Engineer: The target is a type II toxin-antitoxin system HicA family toxin: MPRGTFSGRDVVKVLVNVGGFEWRRTTGDHAQLYYQHPTNESDRRHVTVPLHDELKTGTLRSIADDAGANDFAAFCEWLDRNS

The starting antibody Fv, with heavy (HC) and light (LC) chains each numbered sequentially, is: VH: QVQLVQSGAEVKKPGSSVKVSCKASGYTFTKHDLSWVRQAPGQGLEYLGIIDPFLDLINYNEKFKGRVTITADKSTSTAYMELSSLRSEDTAVYYCAREPRDSTGSDEDAFVWGQGTMVTVSS VL: DVVMTQSPLSLPVTLGQPASISCRSSQSLLDFDGKTYLYWFQQRPGQSPRRLIYEVSNRDSGVPDRFSGSGSGTDFTLKISRVEAEDVGVYYCMQGSKAPGTFGQGTKLEIK

Predicted structure:
């Protein structure tokens, strides 16, 4: 059963370790992540992840959107599989 | 008081390695990124990398091409920077620095530097 | 790597007069989050560096009002409205927008 809630730390670790994102810095308890598609120079993504113990659904949707996810439920299943 | 206390000066031969420690106190170690910067005698500042001790994530300056390793020990609130394959041009003062939270601007979130560690590489 | 170019490299100033230091980056520092990670540091003689300005124009706590930062894109300026004796030292711009972080060469401010 996929989890309905995720910590910011878990989301960052999955995006970096599996999603190909680079952690650049953390300021104000928000991690700054960057993605550059290896062959499409115009495909750049950035994601800001709050490092709370439990992310609100609206925040998680925004993260999914910024990460380039087309399907929020699939994004959550992906996080659950890899955390 | 927020403090970063670094290990003492070192004299090294070319080809060897040096590991500089940075002991943090007066704040929650995992709440701030910590960076490493060096300054060769009479020269400007050069960035080596940054670590988030909570995430265990590091961003390195690629110029050093795997010669630098940055780590943190949360149990001792201590960060380390190891530079290998030392050359004479690595002679510098090495600083650790606590990154502040940009949005607060308070004295407790100020940018804090260690006292510096002189590393001299000579044959 | 982003090259940060400061001018002037040496800046003699009379006490009480204004000072202005320019910093130019080889690439835009506007990051994908809409922020510009441009910092100014002061290094007094014999001391570790101290950050004065973050995100172009925000003063750190305890930094006097006479220091101000401005700029966008590739062109940035640090101004000191009235130089005081304690302002002697070397001033560096630094960018954190593009990996790796990089510093300018430094501007040595001296009192005439």
């Amino acid at each position: 059963m996929p989890r309905g809630t995720f910590s910011g730390r878990d989301v960052v670790k999955v995006l970096v370790n599996v999603g190909g994102f680079e952690w650049r810095r953390t300021t104000g308890d928000h991690a700054q992540l960057y993605y550059q598609h290896p062959t499409n120079e115009s495909d750049r993504r950035h994601v800001t992840v709050p490092l709370h113990d439990e992310l609100k659904t609206g925040t998680l949707r925004s993260i999914a959107d910024d990460a380039g996810a087309n399907d929020f439920a699939a994004f959550c299943e992906w996080l659950d599989r890899n955390s | 008081q927020v403090q970063l206390v670094q290990s003492g000066a070192e004299v090294k031969k070319p080809g060897s390695s040096v590991k500089v420690s940075c002991k943090a106190s007066g704040y929650t170690f995992t709440k701030h990124d910590l960076s490493w910067v060096r300054q060769a005698p009479g020269q400007g500042l050069e960035y080596l990398g940054i670590i988030d001790p909570f995430l265990d994530l590091i961003n390195y300056n690629e110029k050093f091409k795997g010669r630098v390793t940055i780590t943190a020990d949360k149990s001792t609130s201590t960060a380390y920077m190891e530079l290998s394959s030392l050359r004479s041009e690595d002679t510098a003062v090495y600083y650790c620095a606590r990154e502040p939270r940009d949005s607060t601007g308070s004295d407790e979130d100020a940018f804090v530097w260690g006292q510096g560690t002189m590393v001299t590489v000579s044959s | 790597d982003v090259v940060m170019t400061q001018s002037p490299l040496s800046l003699p100033v009379t006490l009480g007069q204004p000072a202005s230091i320019s910093c130019r980056s080889s690439q835009s520092l506007l990051d994908f989050d809409g922020k510009t990670y441009l910092y100014w540091f002061q290094q007094r003689p014999g001391q570790s560096p101290r950050r004065l300005i973050y995100e172009v124009s925000n003063r750190d706590s305890g930094v006097p009002d006479r220091f101000s930062g401005s700029g966008s894109g590739t062109d940035f300026t640090l101004k000191i409205s009235r130089v005081e004796a304690e302002d002697v030292g070397v001033y560096y711009c630094m960018q954190g927008s593009k990996a790796p972080g990089t510093f300018g060469q430094g501007t040595k401010l001296e009192i005439k």

Analyst: All structures and binding changes here are computed predictions, not measurements.

Engineer: What do HC L57→F and HC R101→N do to the strength of the complex?

Analyst: They are predicted to weaken it. HC L57 rests against target V16 and W23, and phenylalanine also reaches V12 and K13. HC N101 hydrogen-bonds to the backbone of target G28, which arginine only grazes. These added contacts don't explain the decline. The start remains the parent sequence.

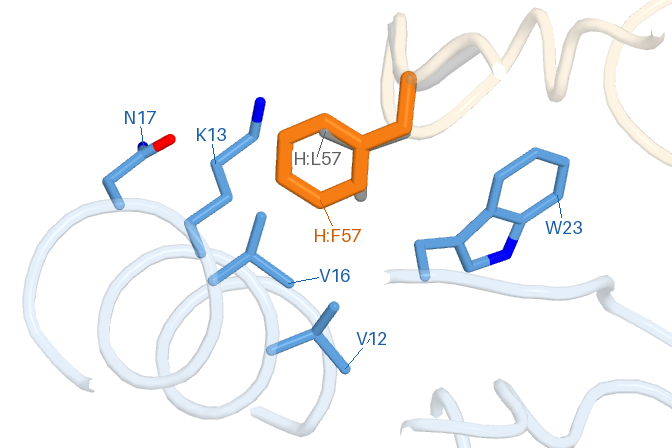
HC L57→F, with the old side chain gray, the new one orange, and target residues including V12, K13, V16 and W23 blue. The close-ups each come from a single predicted structure, whose polar contacts are dashed; only those that persist from model to model count as bonds in the text.

Engineer: Will the target be bound less tightly after HC L55→N?

Analyst: Yes, far less tightly in the prediction. Leucine lies against target R9, V12 and L51, whereas asparagine only brushes R9 and L51. Neighbouring HC F54 also loses its packing against R9. This patch probably needs a nonpolar side chain.

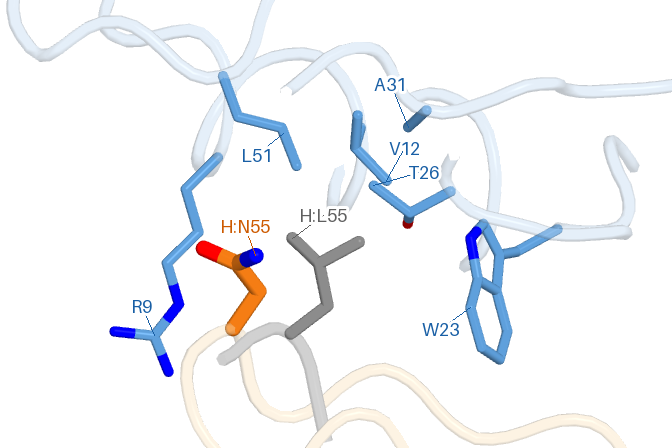
HC L55→N beside target R9, V12 and L51.

Engineer: Is combining HC L57→G, LC D31→E and LC Y37→T favourable or unfavourable for binding?

Analyst: Strongly unfavourable, as modelled. In the parent sequence, HC L57 contacts target V16 and W23, LC D31 forms salt bridges with target R24 and R25, and LC Y37 leans on R25. The variant cannot be placed reliably on the target, so its contacts are unknown.

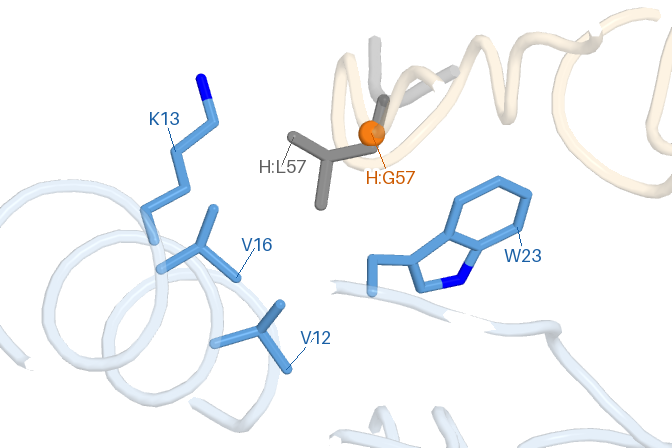
HC L57→G near target V16 and W23.

Engineer: How do LC F32→E and LC A99→Q affect the complex?

Analyst: They strengthen it in the prediction, and both enter the parent sequence. LC F32 sits against target Y34 and H46; glutamate keeps Y34 and pairs its negative charge with target R24. LC A99 scarcely reaches target E22, while glutamine contacts R24 and hydrogen-bonds to its backbone. HC R101 also settles against target T26, T27 and G28. Engaging R24 may help, but neither replacement is isolated.

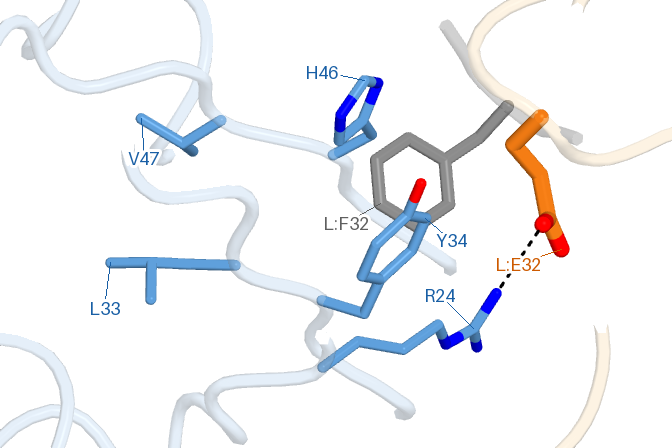
LC F32→E with target R24, Y34 and H46.

Engineer: Does HC L57→F on its own loosen binding?

Analyst: Yes, predicted binding is much weaker. The ring again adds target V12 and K13 to leucine's V16 and W23 contacts. This trial isolates the replacement, suggesting that leucine's shape suits the space between the target's helix and strand better than a bulky ring does.

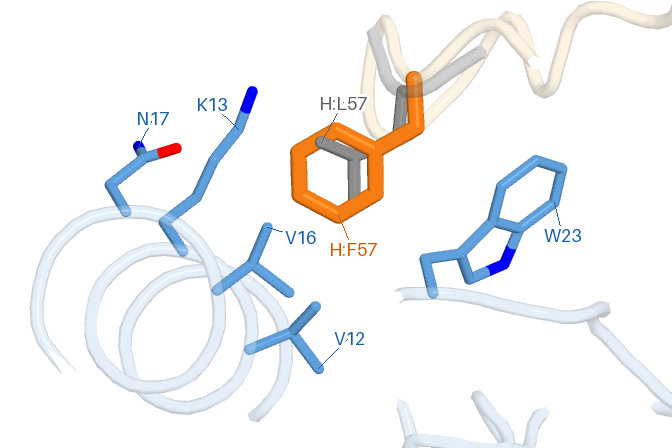
HC L57→F among target V12, K13, V16 and W23.

Engineer: Are HC F54→L and HC R101→S favourable or unfavourable together?

Analyst: Very unfavourable, by prediction. HC F54 lies against target R9 and L51, but leucine only skims L51. HC S101 gives up arginine's packing along target T26 to G28 and the backbone hydrogen bond to G28. Either smaller side chain could be responsible.

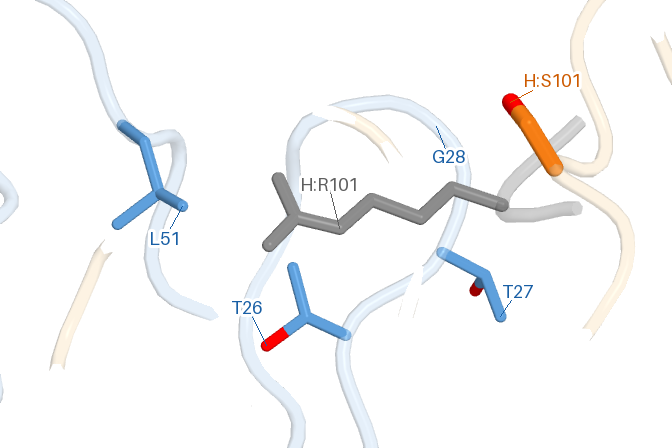
HC R101→S beside target T26, T27 and G28.

Engineer: What happens to the complex with HC R101→S and HC D102→K?

Analyst: It is predicted to weaken greatly. HC S101 keeps the backbone bond to target G28 this time, yet arginine's packing is still lost. HC position 102 makes only glancing contact with either charge. Lost packing is a plausible cause, though adding lysine near an arginine-rich surface may also matter.

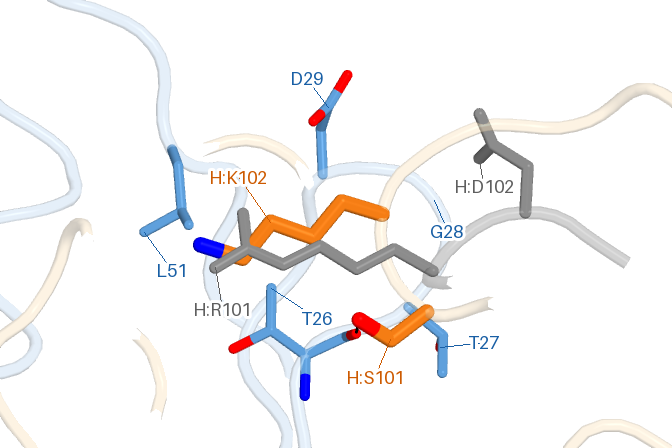
HC R101→S and HC D102→K near target T26, T27 and G28.

Engineer: Will the target be held less tightly after LC S97→F?

Analyst: No, more tightly, as computed, so it joins the parent sequence. Both residues hydrogen-bond to target R25 through their backbone. LC Q99 gains packing against R25, while LC E32 loses its contacts with target R24 and Y34. These shifts don't clearly explain the gain.

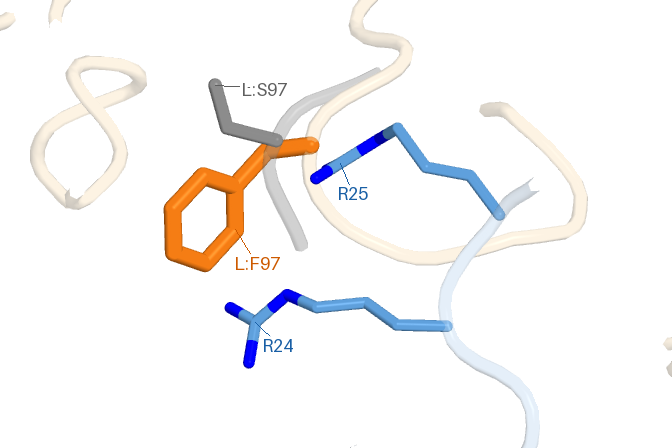
LC S97→F with target R24 and R25.

Engineer: State whether HC L55→F with LC Y37→D is favourable or unfavourable.

Analyst: The prediction is strongly unfavourable. HC L55 normally fits against target R9 and V12, and LC Y37 against target R25. No dependable arrangement emerges for the variant, so crowding by phenylalanine and loss of the tyrosine ring are only possible explanations.

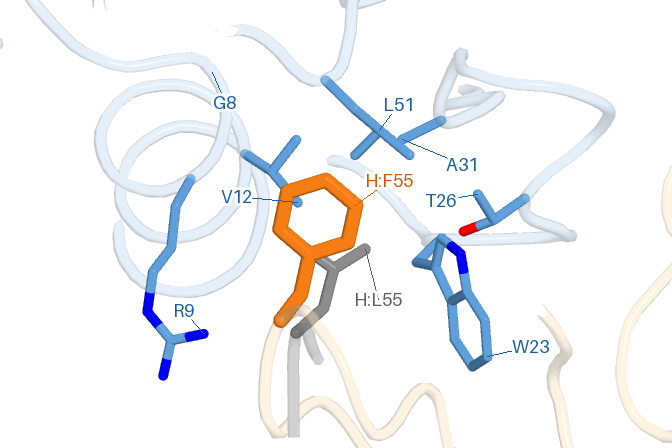
HC L55→F near target R9, V12 and W23.

Engineer: What do HC L57→A and LC Y37→Q do to binding strength?

Analyst: They sharply reduce it in the model. HC A57 keeps target W23 but no longer reaches V16. LC Q37 has no stable contact in place of tyrosine's with target R25, and LC D31 loses its salt bridges to R24 and R25. Both hydrophobic contact and charge pairing appear to suffer.

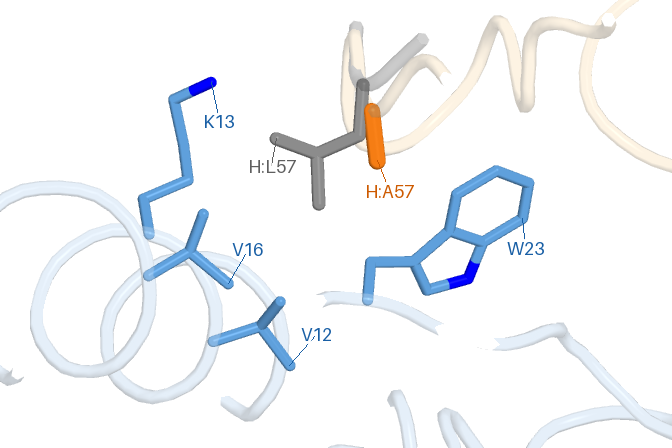
HC L57→A beside target V16 and W23.

Engineer: Is binding looser after LC E32→D and LC G96→N?

Analyst: No, it is predicted to be about equally tight. LC E32 hydrogen-bonds to target H46, whereas the shorter aspartate only grazes Y34 and H46. LC position 96 stays at the fringe of target R25. That hydrogen bond seems dispensable here, and the parent sequence is unchanged.

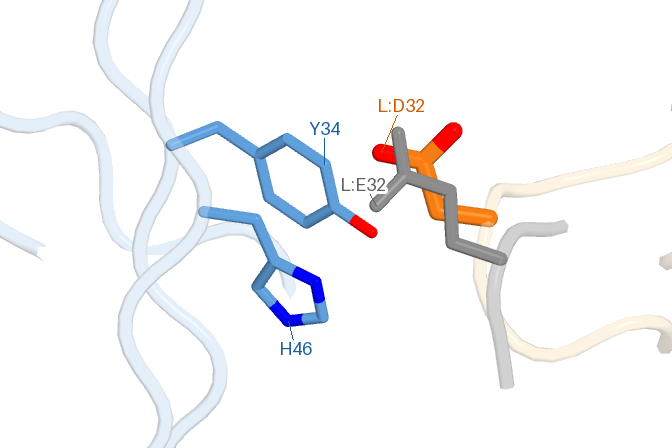
LC E32→D with target Y34 and H46.

Engineer: Is HC I50→E with LC Y37→L favourable or unfavourable?

Analyst: Highly unfavourable, as modelled. HC position 50 still contacts target W23, and LC position 37 still contacts target R25, but the LC D31 salt bridges disappear. Their loss could explain it, as could the cost of shielding a charged glutamate from water against tryptophan.

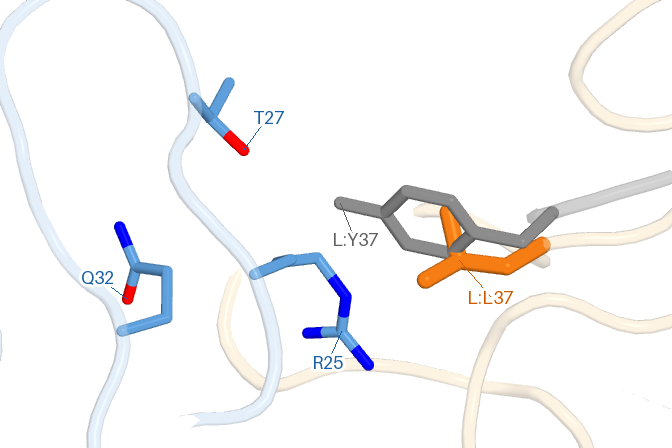
LC Y37→L near target R25, T27 and Q32.

Engineer: What do HC D52→S, HC D102→N and LC E32→Y do to the complex?

Analyst: They are predicted to strengthen it, and all pass into the parent sequence. LC Y32 keeps glutamate's packing against target H46 but hydrogen-bonds to T48 instead. HC S52 stays against target W23 without aspartate's bond to T26, and HC N102 loses a bond to target G28's backbone. Nearby, HC D56 gains a salt bridge with target R9, and HC L55 reaches W23. Tyrosine's ring and hydroxyl may suit this strand, but the credit cannot be divided.

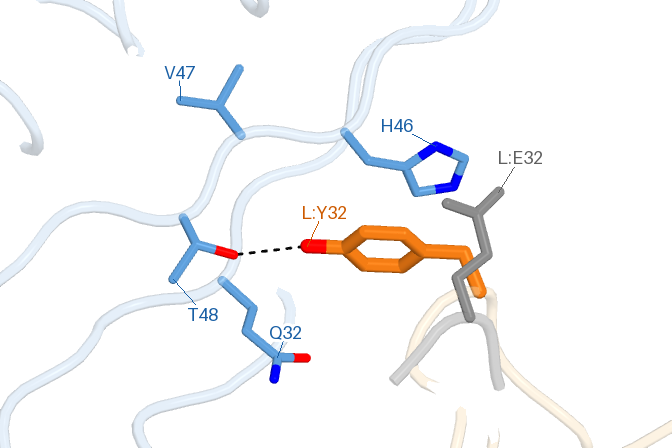
LC E32→Y beside target H46 and T48.

Engineer: Will the target be bound less tightly after LC Y32→L and LC Q99→Y?

Analyst: Yes, less tightly, by prediction. LC L32 contacts target Y34 and H46 but has no hydroxyl for T48. LC Q99 lies along target W23, R24 and R25, while tyrosine merely brushes E22. Either loss may outweigh the new hydrogen bonds to R25 from LC Y37 and LC G96.

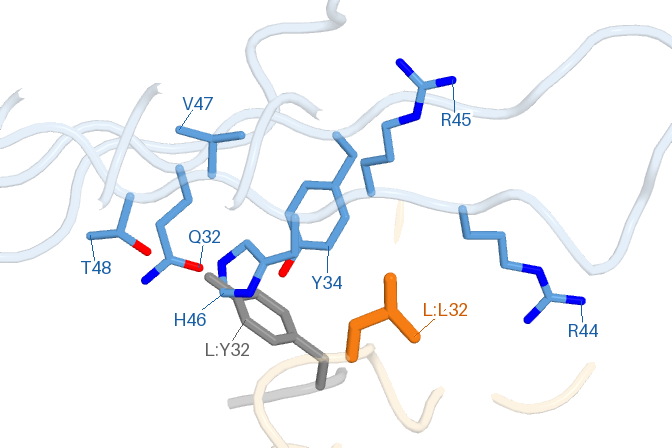
LC Y32→L with target Y34, H46 and T48.

Engineer: Are HC F54→M and LC Y37→D favourable or unfavourable?

Analyst: Very unfavourable in the prediction. HC M54 keeps target L51 and the backbone bond to R9, but not the ring's packing against R9. LC D37 trades tyrosine's packing for a salt bridge with target R25, while LC D31 loses its bridge to R24. A new charge pair apparently cannot make up for those losses.

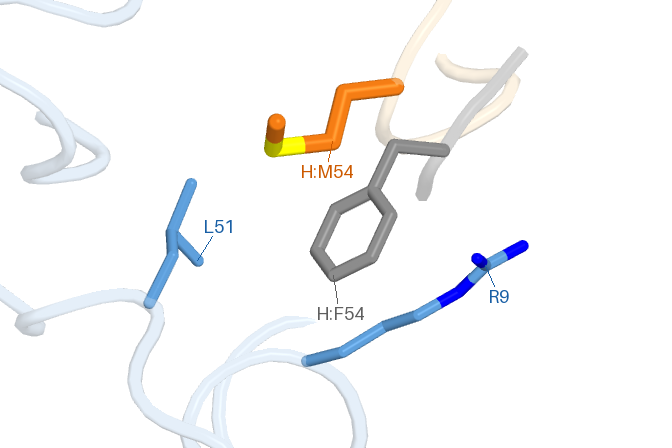
HC F54→M beside target R9 and L51.

Engineer: How do HC N59→A and HC N102→S change the strength of the complex?

Analyst: Nothing notable is predicted, and neither is kept. HC A59 packs against target W23 where asparagine hydrogen-bonds to its backbone, and HC position 102 still skims target T27 and G28. LC Q99 picks up a bond to the W23 backbone, which may compensate.

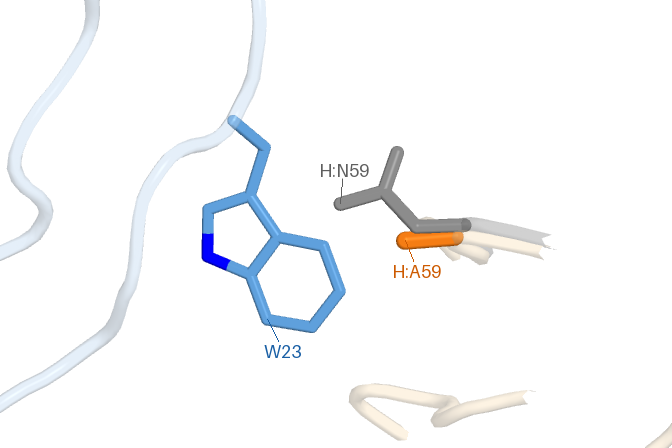
HC N59→A with target W23.

Engineer: Is the target held less tightly after HC F54→Y, HC R101→G and LC Y37→N?

Analyst: Yes, far less tightly, as computed. HC Y54 preserves phenylalanine's contacts with target R9 and L51. HC G101 loses arginine's hold on target T26 and G28, and LC N37 hardly reaches target R25, which tyrosine rests against. Those losses look the likelier causes, though neither is isolated.

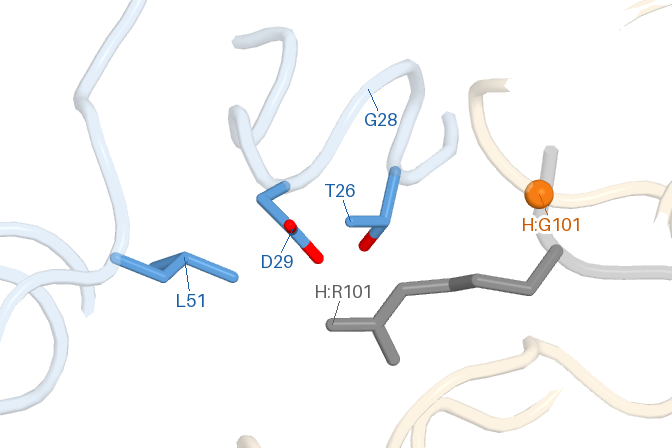
HC R101→G near target T26 and G28.

Engineer: Which design ranks best overall?

Analyst: The one carrying HC D52→S, HC D102→N, LC F32→Y, LC S97→F and LC A99→Q. It is predicted to bind far better than the start, with a confidently modelled interface: VH: QVQLVQSGAEVKKPGSSVKVSCKASGYTFTKHDLSWVRQAPGQGLEYLGIISPFLDLINYNEKFKGRVTITADKSTSTAYMELSSLRSEDTAVYYCAREPRNSTGSDEDAFVWGQGTMVTVSS VL: DVVMTQSPLSLPVTLGQPASISCRSSQSLLDYDGKTYLYWFQQRPGQSPRRLIYEVSNRDSGVPDRFSGSGSGTDFTLKISRVEAEDVGVYYCMQGFKQPGTFGQGTKLEIK

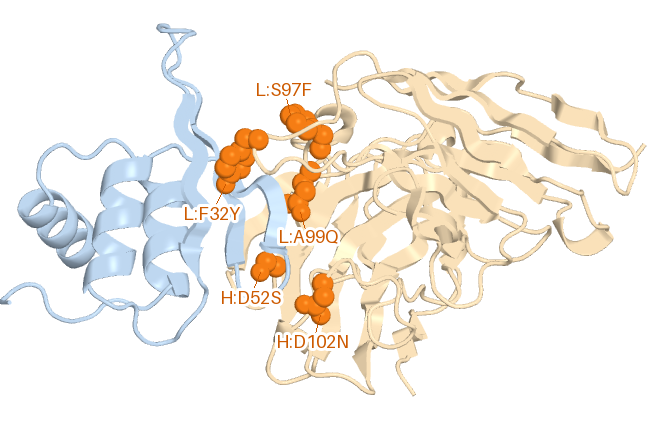
The whole final complex, with the target pale blue, the binder pale orange and side chains that differ from the start as orange spheres.

Engineer: What does this target want from a binder?

Analyst: The predictions favour a close hydrophobic fit around target V12, V16 and W23, with leucines at HC 55 and HC 57. Asparagine at the former or phenylalanine at the latter is very costly on its own. They also favour HC I50 against W23, HC F54 against target R9 and L51, and the long HC R101 along target T26 and G28, although that evidence comes from combined replacements.

Around target R24 and R25, they favour acidic LC D31, aromatic LC Y37 and LC F97, and polar LC Q99, with LC Y32 reaching target H46 and T48. HC 59, HC 102 and LC 96 appear more tolerant. The predictions argue against shrinking HC L57 or HC R101, and against replacing LC Y37: every combination lacking that tyrosine fares far worse, even when it offers R25 a salt bridge.